# An antibody Fv against AMED_5909: a tour of the interface

Our target, an AMED_5909 family protein from Pseudonocardiaceae, or possibly one domain of it: MDERRPAAVWQDVQACQTLMQVHEALARLRPPKGADAARWVTYRRRSAAAYEQIADIDRGHHHEALYWAQRERTQANEIARHGVPKPGGSGAGQS

Our starting antibody Fv: VH: EVKLLESGPGLVQPSQTLSLTCTVSGFSLTGYLVSWVRQPPGKGLEWIAAIFFDGDKYYNSALKSRLSINRDTSKSQVFLKMNSLQTEDTAIYFCTRLDPPDDTDYWGPGTMVTVSS VL: DIQMTQSPPSLSASLGDKVTITCQASQDIFGFLAWYQQKPGKAPRQLIRYADELTLGTPSRFSGSGSGRDFSFSISNVASEDIASYYCLQEAFPPTFGAGTKLEIK

Structure prediction before any mutation:
């Protein structure tokens, strides 16, 4: 195991130069199933900021990046208002 | 409540231009992406165009040379034009908010377009 | 553009069965995949987004999985109301649908 495993995985997102790299980095950072609303809201808002940033770096994908940013912000606001949707009476383990 | 409703000519002849209108209610066009999706009879779904909340436009690459999407945000309308119609363009045409910033997607009921001489 | 290969084109199942449909993308789509149900004569309806997140009102017997290029959709305990065609959609631009899978119940 390489002890260089970074604690700053969000730093990898800031170093991205293309929309595709942002997609890949955010997929690795996605919260596990069952994460609470606060963690999902944080993830979604940081993802939106990443897409907003890449929109000005990867200019060939400017409008697509802004679309993804809006999509993430809207999802974050929905979770903040209504919580994380829970299929089929799961209710388990959250505090 | 969110609604989308397509309107169009029904029957058109080959080589003519298709003009479709999607009238939306319950949301602002400046806040959401609206897409057009078509489905030939008995066949699968094909995404064909979208207009973004900021007015930028995307088209299916195979159809791009024949397509134009526009909107009038004050009338809550999205317009699709397709030039040089062929019989293969016969399909049900849906307008939709495919993007799930909400908990669900929204589709119009679709409008049938038949291209036949 | 990204091609989506969906299998099988049709399925026949008994009530209570588990069925599985697959989609493969021609390139990495990072989990940006949705699954749609379309009943005869109706507009499609999204059941699953982000590969594995059920939309509001989707019964828990529906599930999705996958990442990268390979995705699966399953219905456990198939019911008569599940008679429909099912489509995957990759959500990078331009979006592309899979060819669809028709589910019939015996």
């Amino acid at each position: 195991m390489d002890e260089r495993r970074p604690a700053a995985v969000w730093q990898d997102v800031q170093a991205c130069q293309t929309l595709m790299q942002v997609h890949e980095a955010l997929a690795r950072l996605r919260p596990p199933k069952g994460a609470d609303a606060a963690r999902w809201v944080t993830y979604r808002r940081r993802s939106a900021a990443a897409y907003e940033q890449i929109a000005d770096i990867d200019r060939g994908h400017h409008h697509e990046a802004l679309y993804w940013a809006q999509r993430e912000r809207t999802q974050a606001n929905e979770i903040a208002r209504h919580g994380v949707p829970k299929p089929g009476g799961s209710g388990a383990g959250q505090s | 409540e969110v609604k989308l409703l397509e309107s169009g000519p029904g029957l058109v002849q080959p080589s003519q231009t298709l003009s479709l209108t999607c009238t939306v209610s319950g949301f602002s066009l400046t806040g959401y992406l609206v897409s057009w999706v078509r489905q030939p009879p008995g066949k699968g779904l094909e995404w064909i165009a979208a207009i973004f909340f900021d007015g930028d436009k995307y088209y299916n690459s195979a159809l791009k040379s024949r397509l134009s999407i526009n909107r009038d945000t004050s009338k809550s309308q999205v317009f699709l034009k397709m030039n040089s119609l062929q019989t293969e363009d016969t399909a049900i045409y849906f307008c939709t908010r495919l993007d799930p910033p909400d908990d669900t997607d929204y589709w119009g009921p679709g409008t049938m377009v038949t291209v036949s001489s | 553009d990204i091609q989506m290969t969906q299998s099988p084109p049709s399925l026949s199942a008994s009530l209570g069965d588990k069925v599985t449909i697959t989609c493969q993308a021609s390139q990495d789509i990072f989990g940006f995949l949705a699954w749609y149900q379309q009943k005869p004569g109706k507009a499609p309806r999204q059941l699953i987004r982000y590969a594995d997140e059920l939309t509001l009102g989707t019964p828990s017997r529906f599930s999705g999985s996958g990442s990268g290029r390979d995705f699966s959709f399953s219905i456990s305990n198939v019911a008569s109301e599940d008679i429909a065609s099912y489509y995957c959609l990759q959500e990078a631009f331009p979006p592309t649908f899979g060819a669809g899978t028709k589910l019939e119940i015996k």

The site was largely helical. The antibody's heavy chain (HC) lay along target H63 to T74, while its light chain (LC) reached from M20 to R44 and across to E64, Y67, W68 and R71. Numbering is sequential along each chain. All structures and binding outcomes here came from computation, and none was measured. Each step was compared with the baseline, the best design so far.

## Around target H63 and E64

We began with F to Q at HC 52 and P to S at HC 101. The phenylalanine had rested against target H63 and E64, the proline against T74. Predicted affinity fell sharply. No reliable pose emerged, so lost ring contact or a loosened loop could only be suspected.

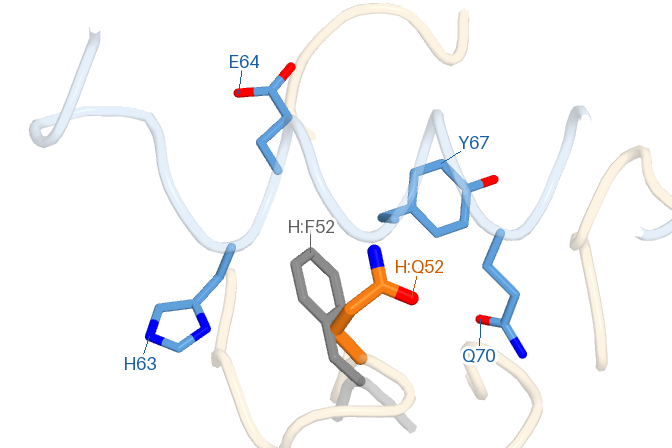
HC F to Q at 52, overlaid on the baseline pose, with the old side chain gray, the new orange, and target H63, E64, Y67 and Q70 blue. Here and below, any dashes link polar atoms that lie close in one sampled model; the text counts only contacts that most of the models share.

Next came Q to L at LC 27, which had grazed target M20, and F to N at LC 93, which had lain against E64 and Y67, its backbone hydrogen-bonded to E64. This was a far poorer predicted binder. Its placement was uncertain, but losing the well-engaged ring seemed the likelier cause.

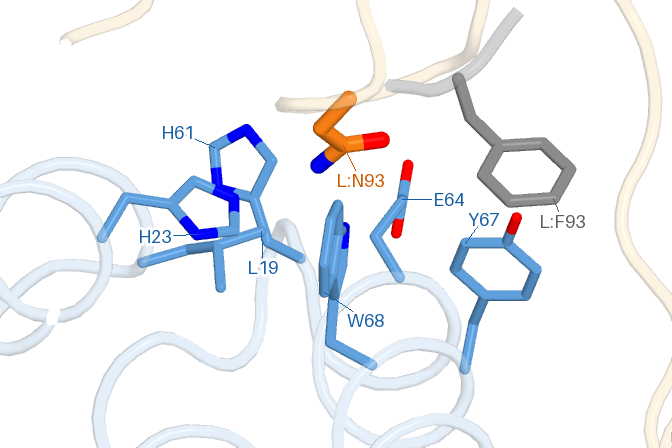
LC F to N at 93, near target H23, E64, Y67 and W68.

Step three changed G to S at HC 31, whose backbone hydrogen-bonded to target Q70, and Y to R at HC 58, which had skimmed E64. Predicted affinity rose, and this became the baseline. Serine kept the backbone bond, while arginine formed a salt bridge with E64. That charge pairing plausibly outweighed the loss of LC F93's bond to E64 and HC P100's contact with R71.

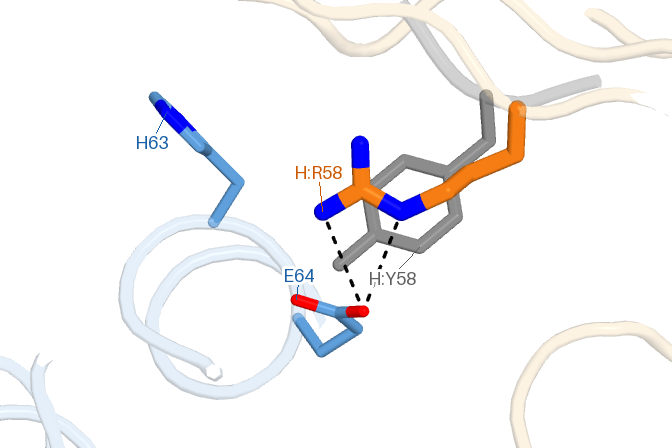
HC Y to R at 58, beside target H63 and E64.

## The HC loops and the LC rings

Step four took P to N at HC 101, now only brushing target T74 and E78, and F to A at LC 32, which had touched H23 and W68. The result was a much poorer predicted binder. Asparagine settled against T74, and alanine kept W68 but lost H23. Either that gap or a floppier HC loop could have been responsible.

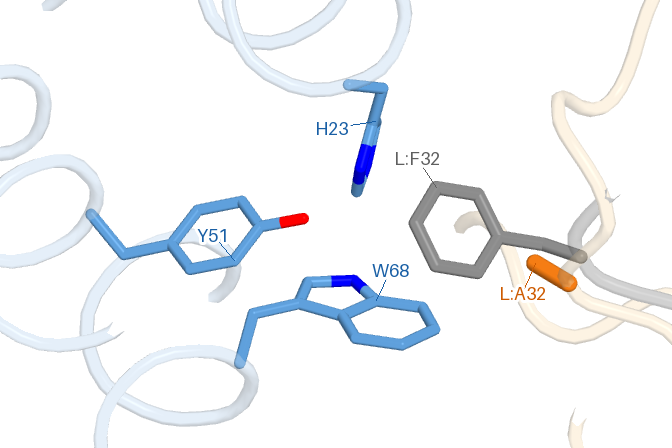
LC F to A at 32, with target H23, Y51 and W68.

Then we had D to E at HC 54, which had touched and hydrogen-bonded to target H63, with P to L at the lightly engaged HC 101. Predicted affinity dropped steeply, and the model could not place the antibody with confidence. Proline restricts the backbone, so its value may have lain in loop shape.

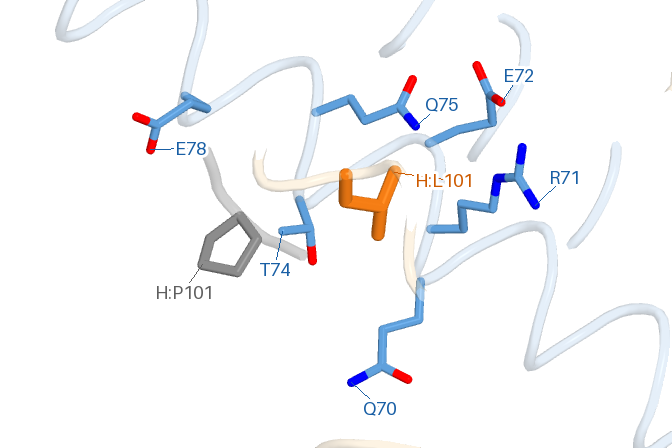
HC P to L at 101, overlaid on the baseline pose near target R71, T74, Q75 and E78.

Step six paired P to M at that same HC 101, beside target T74 and E78, with Y to A at LC 50, which had leaned on R30. It gave a far poorer predicted binder with no dependable pose. Every proline replacement had now fared badly, though always alongside another change.

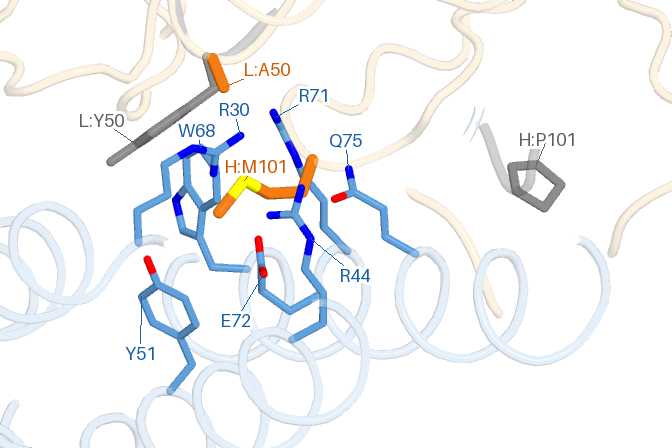
HC P to M at 101 and LC Y to A at 50, overlaid on the baseline pose near target R30, R44, R71 and Q75.

In step seven, F to L at HC 52 came with F to N at LC 32. The first ring had covered target H63, E64 and Y67, the second H23 and W68. Predicted affinity fell a long way. Without a trustworthy pose, we could only guess that leucine covered the helix less well than a flat ring.

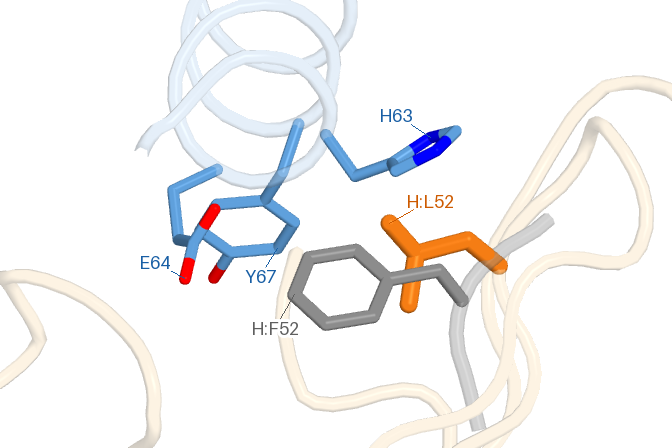
HC F to L at 52, facing target H63, E64 and Y67.

Step eight brought D to V at HC 103, which had contacted target P85, and Y to L at LC 50, the neighbor of R30. This was a much poorer predicted binder. The pose was unresolved, leaving no contacts to explain why.

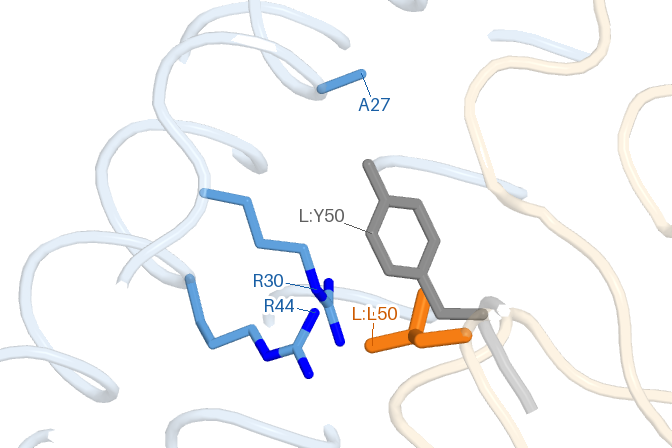
LC Y to L at 50, overlaid on the baseline pose near target A27, R30 and R44.

## Around target R30 and R71

Step nine changed G to F at LC 31, which had no steady contact, and L to H at LC 54, which sat against target P87. We got a better predicted binder and a new baseline. Histidine stayed on P87, and phenylalanine reached A27 and R30, probably filling unused space. Target R30 also gained a salt bridge with LC D52, and its packing with LC Y50 gave way to a backbone hydrogen bond.

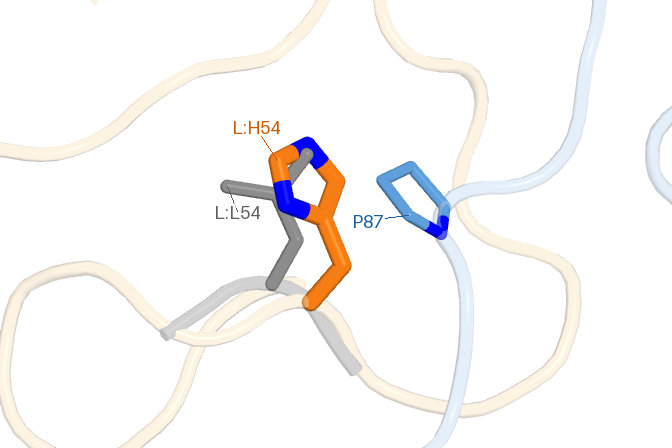
LC L to H at 54, next to target P87.

Step ten combined R to K at LC 49, which had grazed target Q75, with Y to R at LC 50. Besides its R30 bond, that tyrosine now lay against R44 and R71 and hydrogen-bonded to R71 and E72. Predicted affinity fell. Lysine bonded to Q75 and arginine formed a salt bridge with E72, but the arginine also sat near R44 and R71, where repulsion probably outweighed those gains.

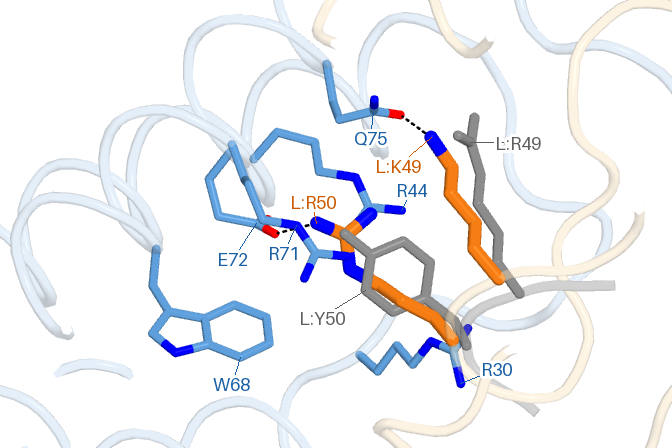
LC Y to R at 50 and R to K at 49, among target R30, R44, R71, E72 and Q75.

## Across both chains

Next were F to Y at HC 52, over target H63, E64 and Y67, and F to H at LC 31, over A27 and R30. The fall in predicted affinity was large. Histidine kept its contacts, whereas tyrosine retained only Y67. Perhaps the added hydroxyl did not fit, although the more polar histidine may also have cost something.

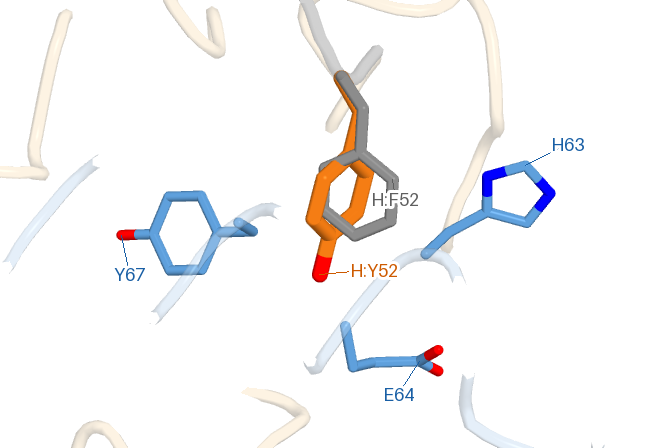
HC F to Y at 52, with target H63, E64 and Y67.

Step twelve changed D to L at HC 54, the hydrogen-bond partner of target H63, and F to S at LC 32, against H23 and W68. Predicted affinity held about level, so the baseline stayed. Leucine touched H63 without the bond, and serine touched only W68. Apparently neither old side chain was essential, which shifted suspicion in steps four, five and seven toward HC P101 and F52.

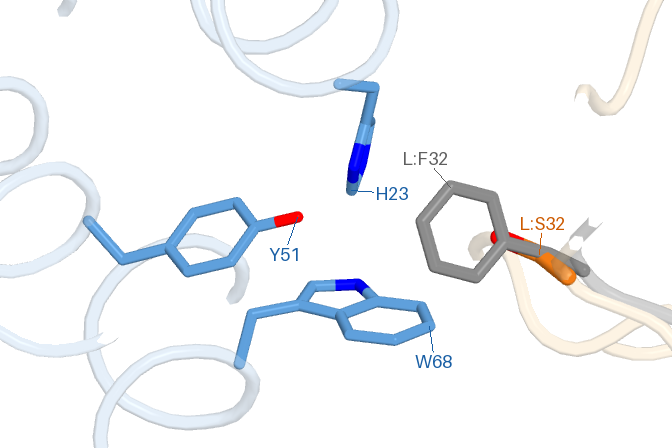
LC F to S at 32, near target H23, Y51 and W68.

Step thirteen brought D to M at HC 99, which had rested on target Y67 and R71, and A to L at LC 92, which lacked any steady contact. Predicted affinity rose, and both changes entered the baseline. Methionine lay against Y67, with a backbone hydrogen bond to it, and leucine reached M20 and H23. HC P101 gained contact with Q70 and a backbone bond to Q75, while LC F30 reached A27. Added nonpolar contact probably helped, though neither change was tested alone.

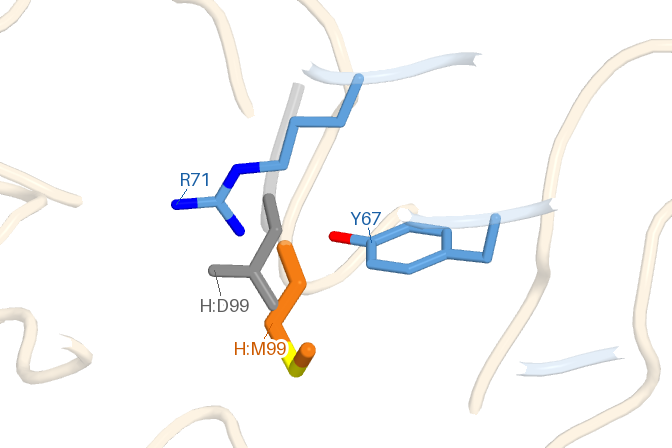
HC D to M at 99, beside target Y67 and R71.

Then came F to V at HC 53, which had covered target L66 and Q70, and R to D at LC 49, whose positive charge sat near R71. This was a comparable predicted binder and was not kept. Valine only brushed Q70, while aspartate formed a salt bridge with R71, so a loss and a gain may have cancelled.

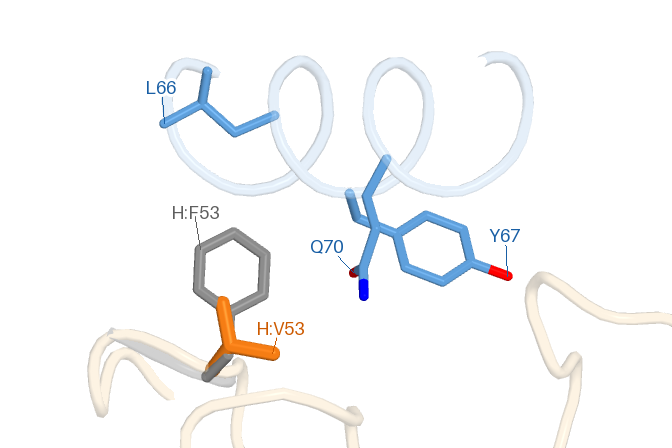
HC F to V at 53, with target L66, Y67 and Q70.

Step fifteen changed D to N at HC 54, bonded to target H63, and Y to W at LC 50, engaged with R30, R44, R71 and E72. The outcome was a poorer predicted binder. Asparagine preserved the H63 bond. Tryptophan reached Q75 but lacked the bonds to R71 and E72, while HC L33 lost Y67 and HC P101 lost its Q75 bond. The bulkier ring may have nudged the interface out of position.

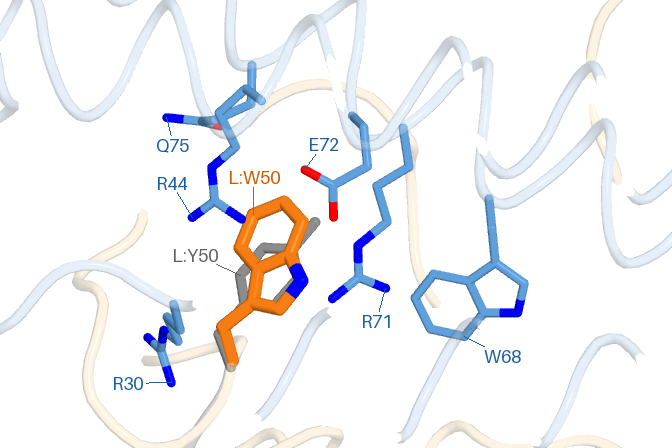
LC Y to W at 50, among target R30, R44, R71, E72 and Q75.

Step sixteen took F to Y at LC 30, which spanned target M20, H23, E24 and A27, and Y to M at LC 50, still engaged with R30, R44, R71 and E72. Predicted affinity was essentially unchanged, and the baseline stood. The new tyrosine kept the same neighbors, methionine kept only the backbone bond to R30, and HC D56 gained a hydrogen bond to H63. Unless those other shifts compensated, LC Y50's side-chain bonds were dispensable.

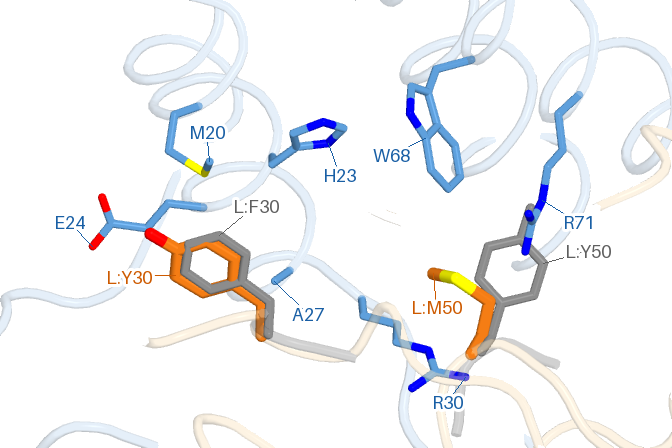
LC F to Y at 30 and Y to M at 50, with target M20, H23, E24, A27, R30 and R71.

## The whole interface

The best design came from step thirteen: VH: EVKLLESGPGLVQPSQTLSLTCTVSGFSLTSYLVSWVRQPPGKGLEWIAAIFFDGDKRYNSALKSRLSINRDTSKSQVFLKMNSLQTEDTAIYFCTRLMPPDDTDYWGPGTMVTVSS VL: DIQMTQSPPSLSASLGDKVTITCQASQDIFFFLAWYQQKPGKAPRQLIRYADEHTLGTPSRFSGSGSGRDFSFSISNVASEDIASYYCLQELFPPTFGAGTKLEIK

It carried HC S31, R58 and M99 with LC F31, H54 and L92. It was a far better predicted binder than the start, with a confidently modelled interface.

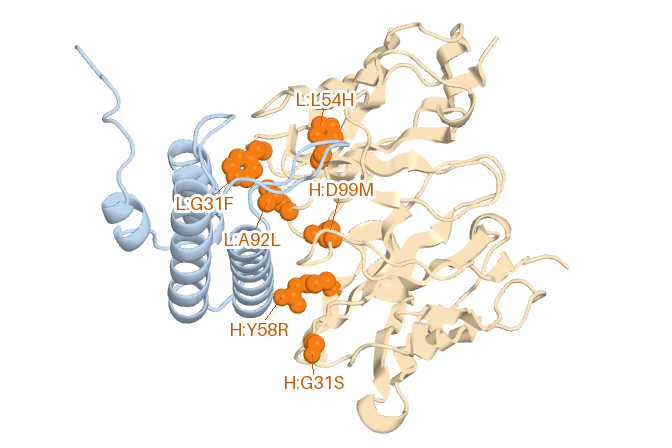
The final complex, target pale blue and binder pale orange, with side chains that differ from the start as orange spheres.

So what does this target want? Because changes came in pairs, every assignment is an inference. Along target H63 to Q75, the predictions favored phenylalanine at HC 52 and LC 93, proline at HC 101, methionine at HC 99 against Y67, and a positive HC 58 opposite E64. Across target M20 to R30, they favored an aromatic ring at LC 30 and substantial nonpolar side chains at LC 31 and 92. Acidic LC 52, 53 and 91 complemented the target's arginines, with tyrosine or possibly methionine at LC 50.

HC 54 and LC 32 looked more forgiving. The predictions argued against replacing HC F52, HC P101 or LC F93, and against alanine, leucine, tryptophan or arginine at LC 50, where a positive charge faced target R44 and R71.